Reading a nanobody interface on an NTF2-fold protein

What should a binder offer a phenylalanine that sits on a strand among valines and leucines, with charged residues not far off? That is the puzzle set by our target, the NTF2 fold domain-containing protein from Microvirga aerophila. Everything said here about structure and binding comes out of computer prediction; none of it has been measured.

The target's sequence: MTSSALAQVPAEVEACRLSGLTALKERSPSIEHLTFDMESLAISKANTRVEDTPIRMVIMGEAYLQREKSDKPNRFVCLVSDKGKVVLTFFTEQ
The starting nanobody's sequence: EVQLVESGGGLVQPGGSLRLSCAASGRTSGVILMGWFRQAPGQEREFVALIVTVVGIIDYSDSAKGRFTISRDNAKNTVYLQMNSLKPEDTGVYFCAAQRLFRSTFQYWGQGTQVTVSS

Structure prediction before any mutation:
């Protein structure tokens, strides 16, 4: 049994990936690839806001920031608004 | 502008505990991410812990897991780092950092608080 929320996730996940790649290039222009580990994804609902931006979805998981997968991925957090726009993509250590 | 002030550092013996505080002031309503970083002499600043303020999601570096706990007091715009089972390797300056919505990096940093773990 699949949840209807899971059926809609690929668009938001791709938005997080694209937004994340843009954010990484601002800090490290040599980064050309960002790949999410789809098996690592955790997706949850949110019912909150920051200033006047409602936050609807939180996506967390592991990502690879290199042209080839390394033995140690980075963890990321991505927040998505009620309009499907990425509000935050952040990468933690690795 | 967001101002961050850390406190709670000090000298402690191995195995001891410390609780760091980071008080945020100014235009804090748009702050969506807060975290702790540390820097030992001669080394680059490294991630320790973060909290996503509006949803309470928390992440830790591998070195912090199981020993450190990040928490937040929403009413006071204050983030805490409880550090237990401290080791000499935890010695360094601990910085609080904050990031506003629609930004790609931490924009605001505190002055840092020194933590020294030594027998």
């Amino acid at each position: 049994m699949t949840s209807s929320a899971l059926a809609q996730v690929p668009a938001e996940v791709e938005a997080c990936r694209l937004s994340g790649l843009t954010a990484l290039k601002e800090r490290s222009p040599s980064i050309e690839h960002l790949t999410f580990d789809m098996e690592s994804l955790a997706i949850s609902k949110a019912n909150t806001r920051v200033e006047d931006t409602p936050i609807r979805m939180v996506i967390m998981g592991e990502a690879y920031l290199q042209r080839e997968k390394s033995d140690k991925p980075n963890r990321f957090v991505c927040l998505v608004s009620d309009k499907g726009k990425v509000v935050l993509t952040f990468f933690t250590e690795q | 502008e967001v101002q961050l002030v850390e406190s709670g550092g000090g000298l402690v013996q191995p195995g001891g505990s410390l609780r760091l505080s980071c008080a945020a002031s100014g235009r804090t309503s748009g702050v969506i991410l807060m975290g702790w970083f540390r820097q030992a002499p001669g080394q680059e600043r490294e991630f320790v812990a973060l909290i996503v303020t509006v949803v309470g999601i928390i992440d830790y570096s591998d070195s912090a897991k199981g020993r450190f706990t990040i928490s937040r007091d929403n009413a006071k715009n204050t983030v805490y780092l409880q550090m237990n089972s401290l080791k000499p390797e935890d010695t360094g300056v601990y910085f609080c950092a904050a990031q506003r919505l629609f930004r790609s990096t931490f924009q605001y940093w505190g002055q840092g608080t020194q933590v020294t773990v030594s027998s």

The phenylalanine is Phe90. In the starting model, the binder's Leu33, Leu50 and Phe106 rest against it. Around it lie the target's Val50, Val77, Leu79 and Leu88, with Arg75 held by the binder's Asp59 and Glu51 by its Arg100. Binder residues are counted straight along the chain, not by an antibody scheme. The reference is always the best design so far, and a mutant replaces it only if it is predicted to bind better.

1. Phenylalanine in place of Val52 would impair recognition of the target. True? True, recognition is predicted to be impaired, plainly though not drastically, so the reference stays. Val52 sits in the binder's CDR2, where it only grazes the target's Val77 and Leu79. For the mutant, the model settles on no dependable placement, so there are no new contacts to read. Size is a plausible reason: phenylalanine is much bulkier than valine.

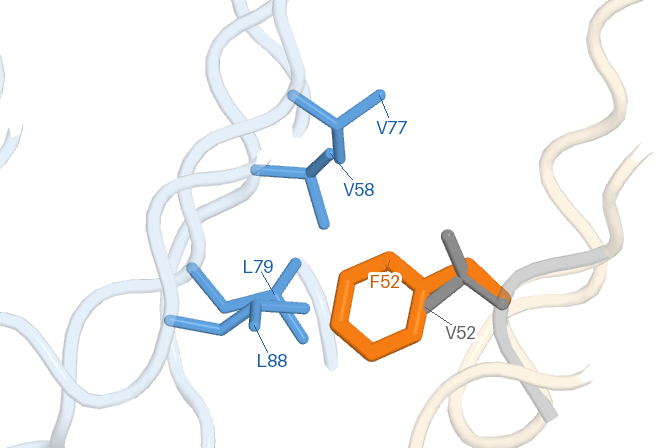
The substitution of phenylalanine for Val52, with the old side chain in gray, the new one in orange and the target's Val58, Val77, Leu79 and Leu88 in blue; the mutant is laid onto the earlier pose. Here and below, any dashes link polar atoms that lie close in one sampled model; the text follows the consensus of the predictions, so the two can differ.

2. Would you be so kind as to tell me whether the mutant with glutamine in place of Leu33, lysine in place of Val52 and tyrosine in place of Asp59 binds more tightly or more loosely than the reference? Far more loosely, the prediction says, and the reference is kept. Leu33, in CDR1, lies against the target's Leu88 and Phe90. Asp59, in CDR2, pairs its negative charge with Arg75 and hydrogen-bonds to Thr92. The mutant has no trustworthy docked model. Tyrosine cannot supply aspartate's charge, which may contribute, but three substitutions arrive together and none can be singled out.

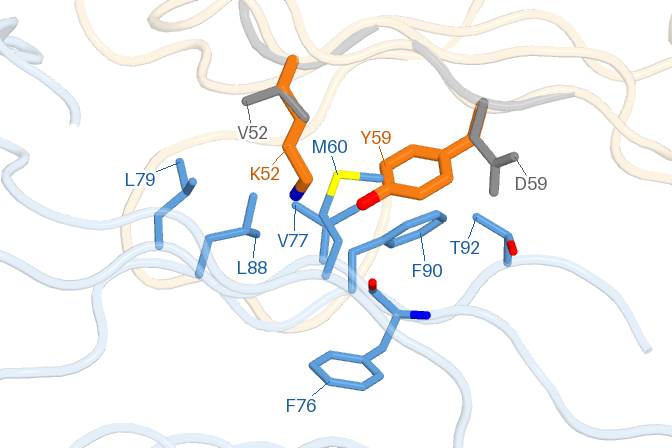
Tyrosine in place of Asp59 and lysine in place of Val52, laid onto the earlier pose, with the target's Met60, Phe76, Val77, Leu79, Leu88, Phe90 and Thr92.

3. Assess whether the mutant with glutamate in place of Arg103 is likely to gain or lose affinity for the target. Likely to gain affinity, by the prediction, and by a plain margin; Glu103 is carried forward into the reference. Yet look at the contacts. Arg103, in CDR3, has only a glancing touch on the target's Leu88, and so does Glu103. Elsewhere, the binder's Leu101 lets go of Glu51. The charge has been reversed, but nothing in these contacts explains the gain.

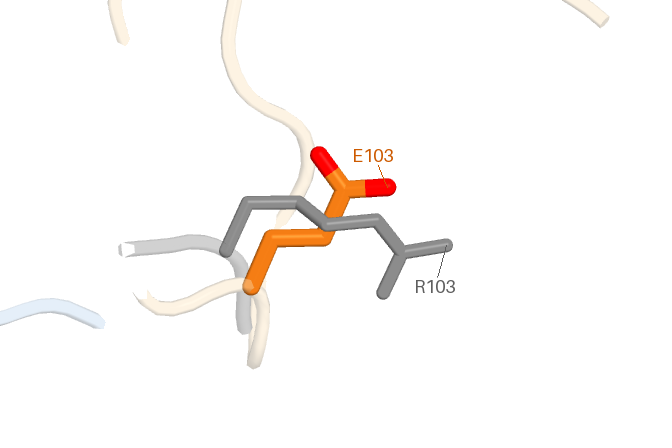
Glutamate in place of Arg103, with no target residue close enough to be drawn.

4. Asparagine in place of Gly30, asparagine in place of Ile32 and isoleucine in place of Val52 would together impair recognition of the target. True? True, recognition is predicted to be impaired, and severely; the reference does not change. Gly30 and Ile32 belong to CDR1. The backbone of Gly30 hydrogen-bonds to the target's Glu51, while Ile32 nestles among Val50, Leu79 and Leu88. Val52 now rests on Phe90. None of this can be followed into the mutant, whose placement is unreliable. Asparagine is polar and Ile32's surroundings are oily, so that swap is a reasonable suspect, though not an isolated one.

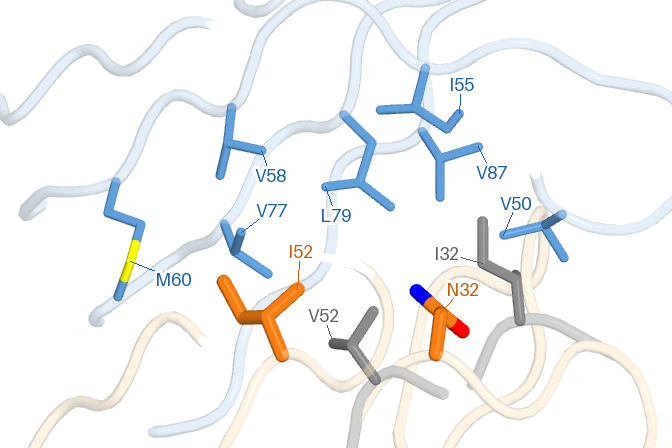
Asparagine in place of Ile32 and isoleucine in place of Val52, with the target's Val50, Ile55, Val58, Met60, Val77, Leu79 and Val87.

5. Would you be so kind as to tell me whether the mutant with glycine in place of Ser104 binds more tightly or more loosely than the reference? More loosely, it is predicted, by a plain step, and Ser104 stays. This CDR3 serine touches the target's Ala23 and hydrogen-bonds to Glu26. Gly104 keeps no steady contact. Val52 gains Leu79 while Ile57 loses Val77, a mixed exchange. The simplest inference is that glycine, having no side chain, cannot replace what serine offers the helix.

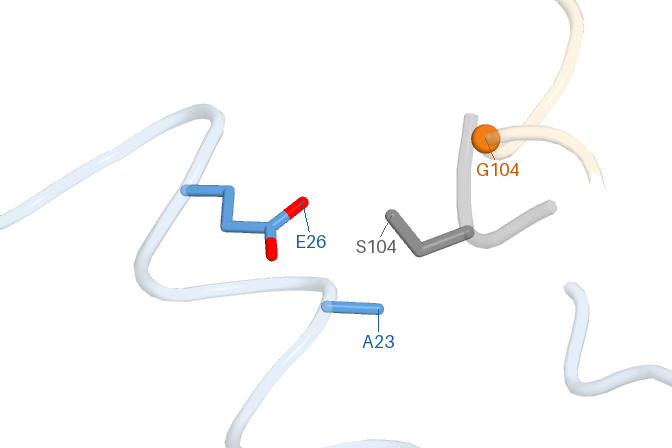
Glycine in place of Ser104, with the target's Ala23 and Glu26.

6. Assess whether the mutant with alanine in place of Ser29 is likely to gain or lose affinity for the target. Likely neither; affinity is predicted to hold, and the reference remains as it was. Ser29, in CDR1, hydrogen-bonds to the target's Glu51. Ala29 cannot do so through its side chain, but it still lies against the same glutamate. The inference is modest: this hydrogen bond seems to count for little in the predicted binding.

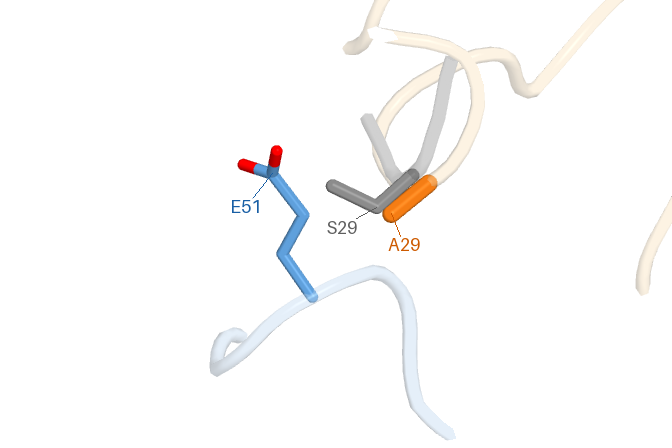
Alanine in place of Ser29, with the target's Glu51.

7. Threonine in place of Ile57 and tyrosine in place of Phe102 would together impair recognition of the target. True? Not true; recognition is predicted to stay steady, and neither substitution is carried forward. In CDR2, Ile57 meets the target's Met60 and Val77, whereas Thr57 meets Val58 and Met60. In CDR3, Phe102 covers Lys85, Val86 and Val87; Tyr102 keeps only Val87, along with the backbone-to-backbone hydrogen bond there. Leu50 picks up Val77, Val52 picks up Leu79, and Ile32 trades Leu88 for Ile55. Tyrosine is still a large aromatic, which may help it stand in for phenylalanine.

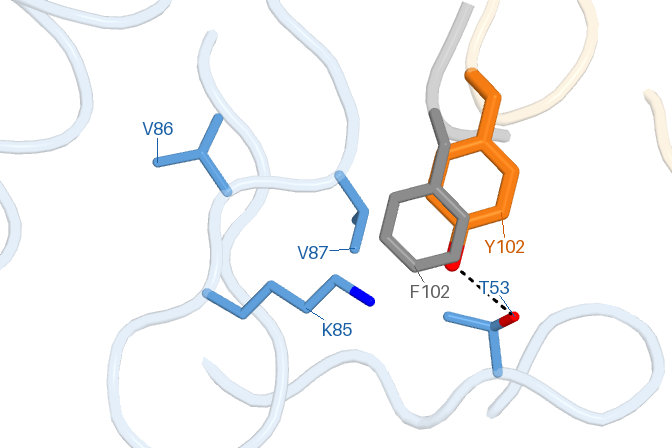
Tyrosine in place of Phe102, with the target's Thr53, Lys85, Val86 and Val87.

8. Would you be so kind as to tell me whether the mutant with leucine in place of Ile32, glycine in place of Gln99 and glycine in place of Phe102 binds more tightly or more loosely than the reference? Neither; it is predicted to bind about as well, and the reference stands. Leu32 keeps all three of Ile32's neighbours, Val50, Leu79 and Leu88, as one might expect of an equally oily side chain. Gly99 brushes Phe90 where Gln99 brushed Leu88 and Thr89. Gly102 loses every steady contact that Phe102 had. The binder also shifts on the target: Phe37 reaches Thr92, Phe47 reaches Arg75 and Leu50 reaches Val77, while Ile57 leaves Val77. The new contacts may offset the lost ones.

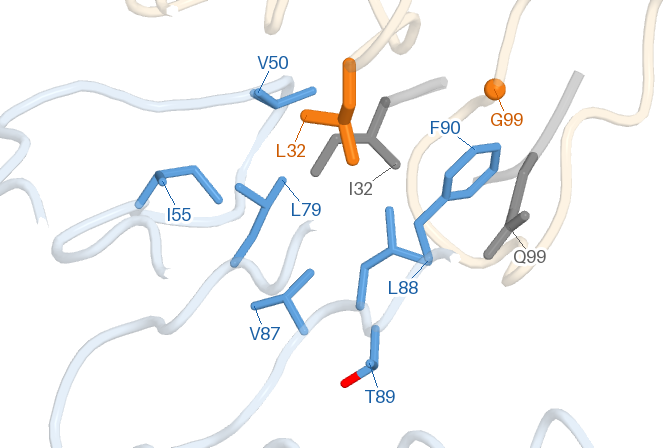
Leucine in place of Ile32 and glycine in place of Gln99, with the target's Val50, Ile55, Leu79, Val87, Leu88, Thr89 and Phe90.

9. Assess whether the mutant with glycine in place of Val54 and histidine in place of Phe102 is likely to gain or lose affinity for the target. Likely to lose affinity, and a great deal of it, on this prediction; the reference is unchanged. Val54, in CDR2, presses on the target's Thr48 and Val50, but Gly54 hardly meets Thr48. His102 gives up Lys85, Val86 and Val87 for a slight touch on Glu51. The pose moves, and Val55 gains Ala46 and Thr48. Glycine lacks the oily side chain that valine supplies, a likely part of the loss, but histidine arrives with it and the two cannot be separated.

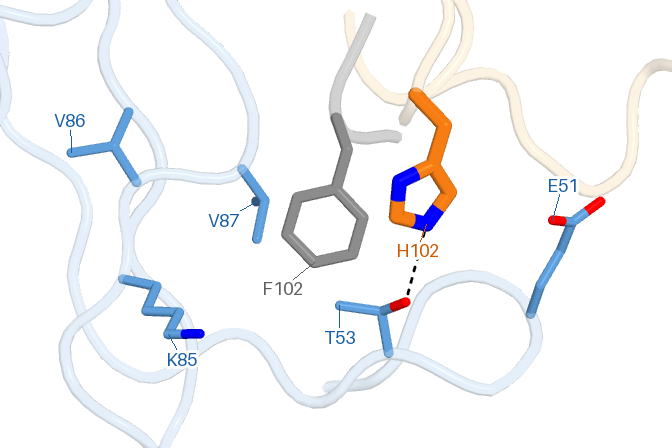
Histidine in place of Phe102, with the target's Glu51, Thr53, Lys85, Val86 and Val87.

10. Tryptophan in place of Val52 would impair recognition of the target. True? True, recognition is predicted to be impaired, and badly, so valine stays. Val52 rests on the target's Phe90, and one might hope that a second aromatic ring would enjoy the company. The model, however, finds no convincing way to seat the mutant. Tryptophan is far larger than valine, so crowding is a fair inference, in keeping with the loss seen for phenylalanine here.

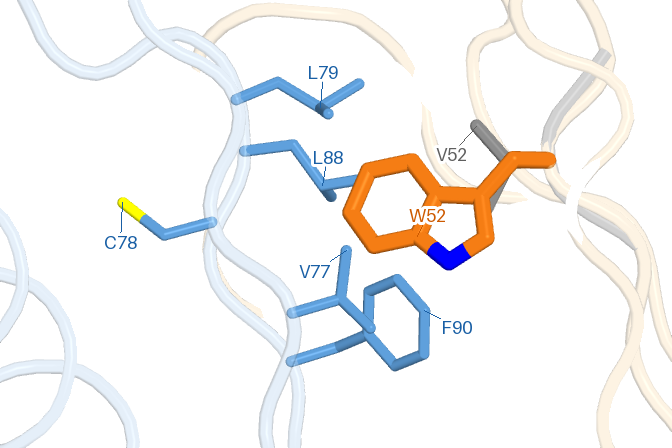
Tryptophan in place of Val52, laid onto the earlier pose, with the target's Val77, Cys78, Leu79, Leu88 and Phe90.

11. Would you be so kind as to tell me whether the mutant with threonine in place of Ile32, aspartate in place of Arg100 and phenylalanine in place of Leu101 binds more tightly or more loosely than the reference? Far more loosely, by the prediction, and none of the three is kept. Ile32 sits among Val50, Leu79 and Leu88; Arg100 forms a salt bridge with the target's Glu51; Leu101 touches Val50, Thr53 and Val87. The mutant's docking is too uncertain to show what replaces these contacts. Aspartate would bring a negative charge towards a negative glutamate, which may hurt, but the trio cannot be untangled.

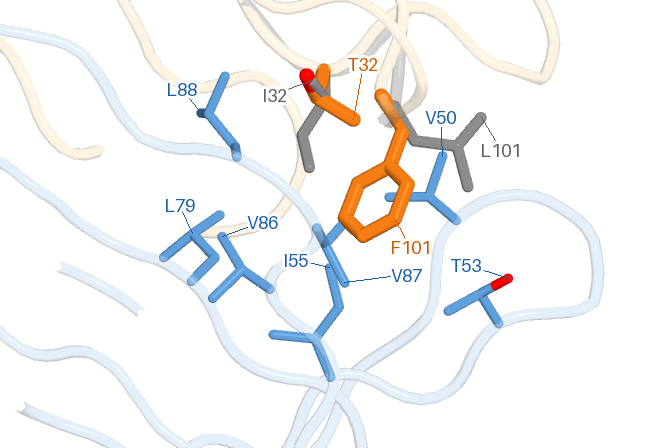
Phenylalanine in place of Leu101 and threonine in place of Ile32, laid onto the earlier pose, with the target's Val50, Thr53, Ile55, Leu79, Val86, Val87 and Leu88.

12. Assess whether the mutant with glycine in place of Val52 is likely to gain or lose affinity for the target. Likely to lose affinity, and heavily, so the prediction runs; the reference holds its place. If large side chains fail here, does a tiny one do better? Evidently not. Val52's contact with Phe90 has no dependable successor in the model. Glycine has no side chain to fill the space, so valine's middling size looks like a good match.

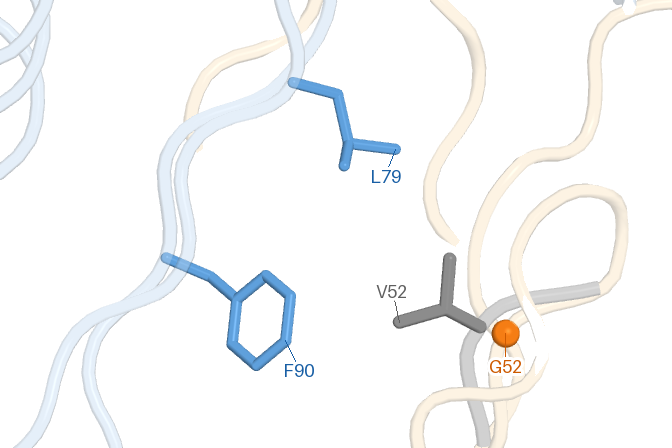
Glycine in place of Val52, laid onto the earlier pose, with the target's Leu79 and Phe90.

13. Arginine in place of Ile32 and valine in place of Ile57 would together impair recognition of the target. True? True, recognition is predicted to be impaired, once more by a large amount, and the reference is retained. Ile32 has Val50, Leu79 and Leu88 around it, and Ile57 has Met60 and Val77. No believable docking emerges for the mutant. A charged arginine is poorly suited to such an oily pocket and is the likelier culprit, although valine at position 57 has not been tested alone.

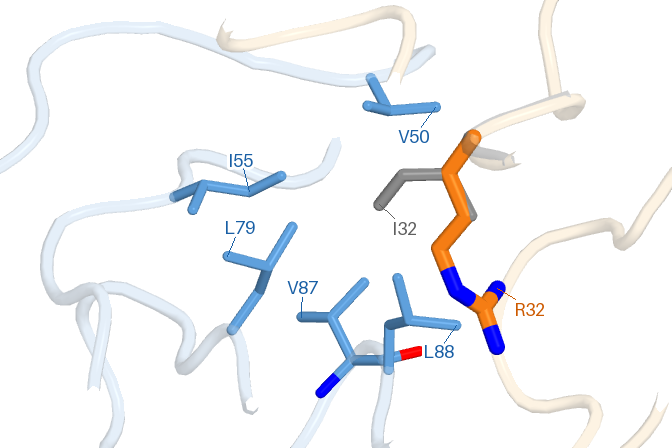
Arginine in place of Ile32, laid onto the earlier pose, with the target's Val50, Ile55, Leu79, Val87 and Leu88.

14. Would you be so kind as to tell me whether the mutant with arginine in place of Gln99 and lysine in place of Arg100 binds more tightly or more loosely than the reference? Far more loosely, it is predicted, so both CDR3 residues stay as they were. Gln99 lightly touches the target's Leu88 and Thr89, and Arg100 pairs with Glu51. Lysine keeps the positive charge, so a change of charge at position 100 cannot be the reason. Arg99 adds a charge beside Leu88, which may be unwelcome, but the model gives no firm pose to confirm it.

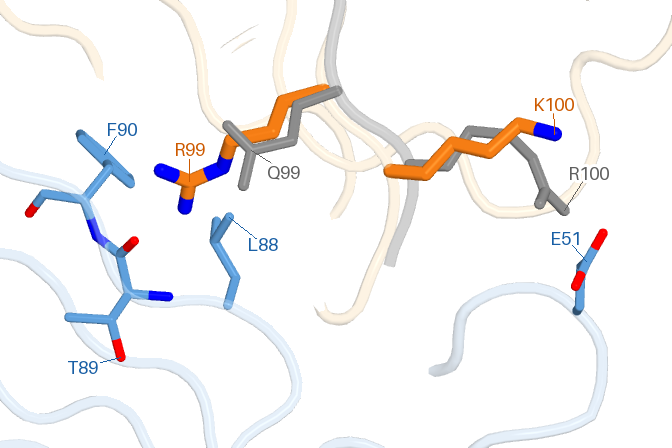
Arginine in place of Gln99 and lysine in place of Arg100, laid onto the earlier pose, with the target's Glu51, Leu88, Thr89 and Phe90.

15. Assess whether the mutant with tyrosine in place of Leu33 and valine in place of Ile57 is likely to gain or lose affinity for the target. Likely to lose affinity, with a large predicted drop, and the reference carries on. Leu33 lies on Leu88 and Phe90, while Ile57 lies on Met60 and Val77. The mutant's placement cannot be relied on. Tyrosine is bulkier and more polar than leucine, which may be the trouble, but valine at position 57 is again present and cannot be cleared.

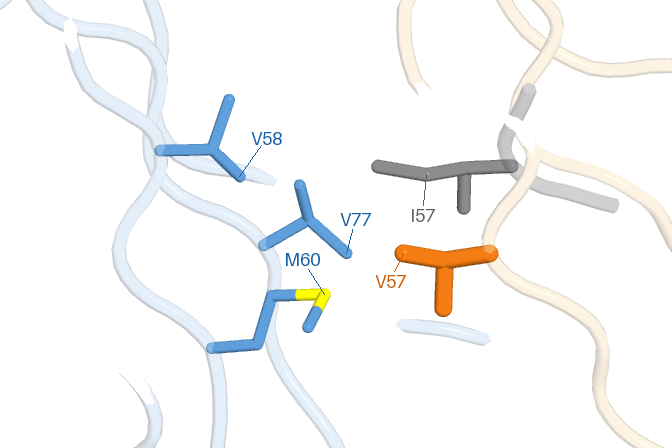
Valine in place of Ile57, with the target's Val58, Met60 and Val77.

16. Aspartate in place of Leu33 would impair recognition of the target. True? True, recognition is predicted to be impaired, and greatly; leucine is kept. This time the substitution stands alone, so the loss belongs to it. Leu33's contacts with Leu88 and Phe90 have no reliable counterpart in the mutant. The inference is simple: a negative charge is a poor partner for two oily side chains.

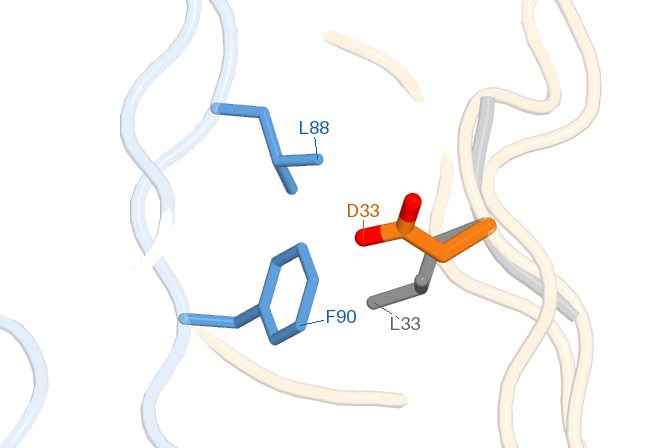
Aspartate in place of Leu33, laid onto the earlier pose, with the target's Leu88 and Phe90.

17. Would you be so kind as to tell me whether the mutant with valine in place of Ile32 and glycine in place of Phe102 binds more tightly or more loosely than the reference? Far more tightly, according to the prediction, and both substitutions enter the reference. Val32 keeps Val50, Leu79 and Leu88. Gly102 gives up the side-chain contacts but keeps the backbone-to-backbone hydrogen bond with Val87. The pose shifts: Leu50 gains Val77 and Asp59 gains Met60, while Ile57 leaves Val77 and Arg100 loses its salt bridge with Glu51. Valine is smaller but still oily, which suits its neighbours. The contacts do not account for so large a gain, and credit cannot be divided between the two.

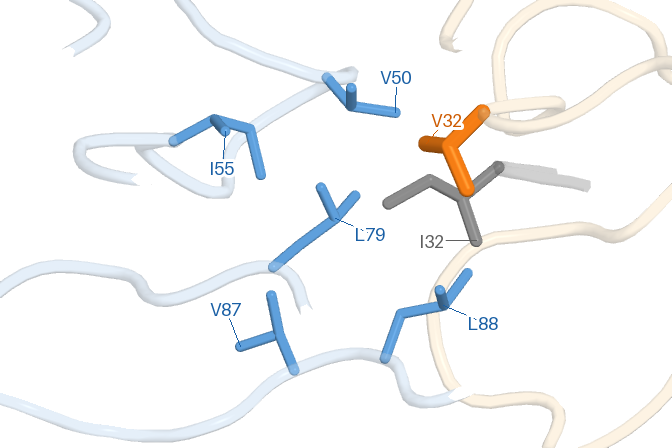
Valine in place of Ile32, with the target's Val50, Ile55, Leu79, Val87 and Leu88.

18. Assess whether the mutant with threonine in place of Ile58, phenylalanine in place of Gly102 and lysine in place of Phe106 is likely to gain or lose affinity for the target. Likely to gain affinity, by a plain predicted margin, and all three are carried forward. Thr58, in CDR2, skims Met60 just as Ile58 did. Phe102 returns, covering Thr53 and Val87 and keeping the backbone hydrogen bond. Lys106, in CDR3, makes no steady contact, so Phe106's hold on Phe90 is gone. Meanwhile Leu33 gains Val77, Phe37 gains Gln94, and the side chain of Ser104 hydrogen-bonds to the backbone of Thr89; Thr105 leaves Arg27. The recovered aromatic contact may help, but the three substitutions share the credit.

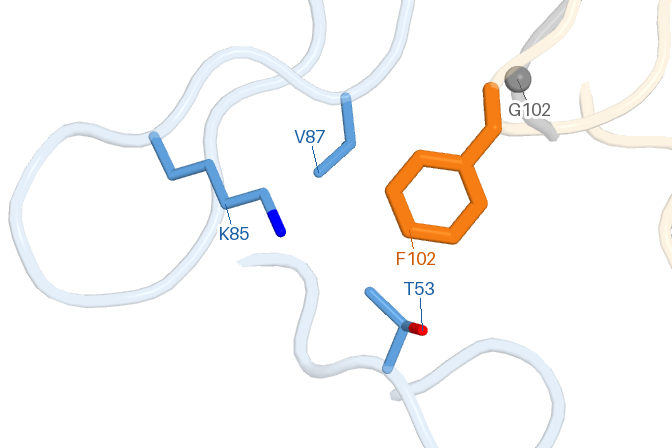
Phenylalanine in place of Gly102, with the target's Thr53, Lys85 and Val87.

This last mutant is the best of the series, predicted to bind far better than the starting design. It differs from the start by Val32, Thr58, Glu103 and Lys106.

The final design's sequence: EVQLVESGGGLVQPGGSLRLSCAASGRTSGVVLMGWFRQAPGQEREFVALIVTVVGITDYSDSAKGRFTISRDNAKNTVYLQMNSLKPEDTGVYFCAAQRLFESTKQYWGQGTQVTVSS

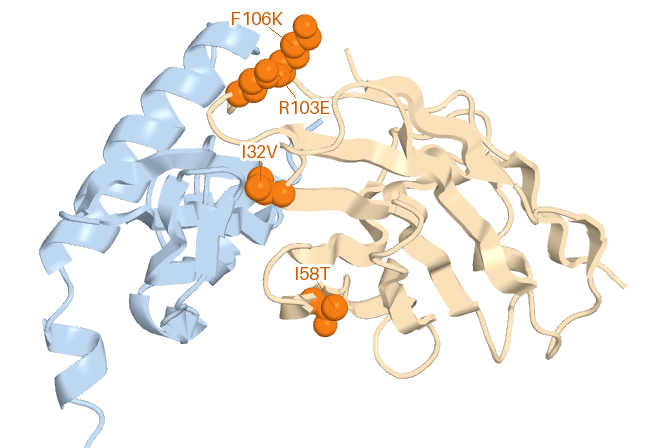
The whole final complex, with the target in pale blue, the binder in pale orange and the side chains that differ from the start shown as orange spheres.

So what does this target want from a binder? The predictions favor an oily centre. Position 32 should carry a compact or medium oily side chain to meet Val50, Leu79 and Leu88: valine and leucine appear in mutants that hold or gain, while asparagine, threonine and arginine appear only in mutants that fail, always with company. Position 33 favors leucine, against Val77 and Phe90 in the final model; aspartate alone is costly there. Position 52 favors valine, since phenylalanine, tryptophan and glycine each lose on their own. Val54 and Leu101 also serve the oily surface, though neither has been tested alone.

Around that centre, Ser104 is worth keeping, as glycine there loses. Asp59 still pairs with Arg75 in the final model, and its one replacement came in a failing trio. Phe102 makes good contacts, yet tyrosine and glycine both appear in mutants that hold up, so it is useful rather than indispensable. Contacts with Glu51 look less critical: Ser29 can become alanine, and the salt bridge from Arg100 disappears in a mutant that improves greatly. Polar or charged residues are accepted at positions 58, 103 and 106, where the final side chains touch the target little or not at all.

What to avoid, then, is charge or polarity in the oily centre, and a change of size at position 52. Where substitutions came together, treat the lesson as a lead to be tested one residue at a time.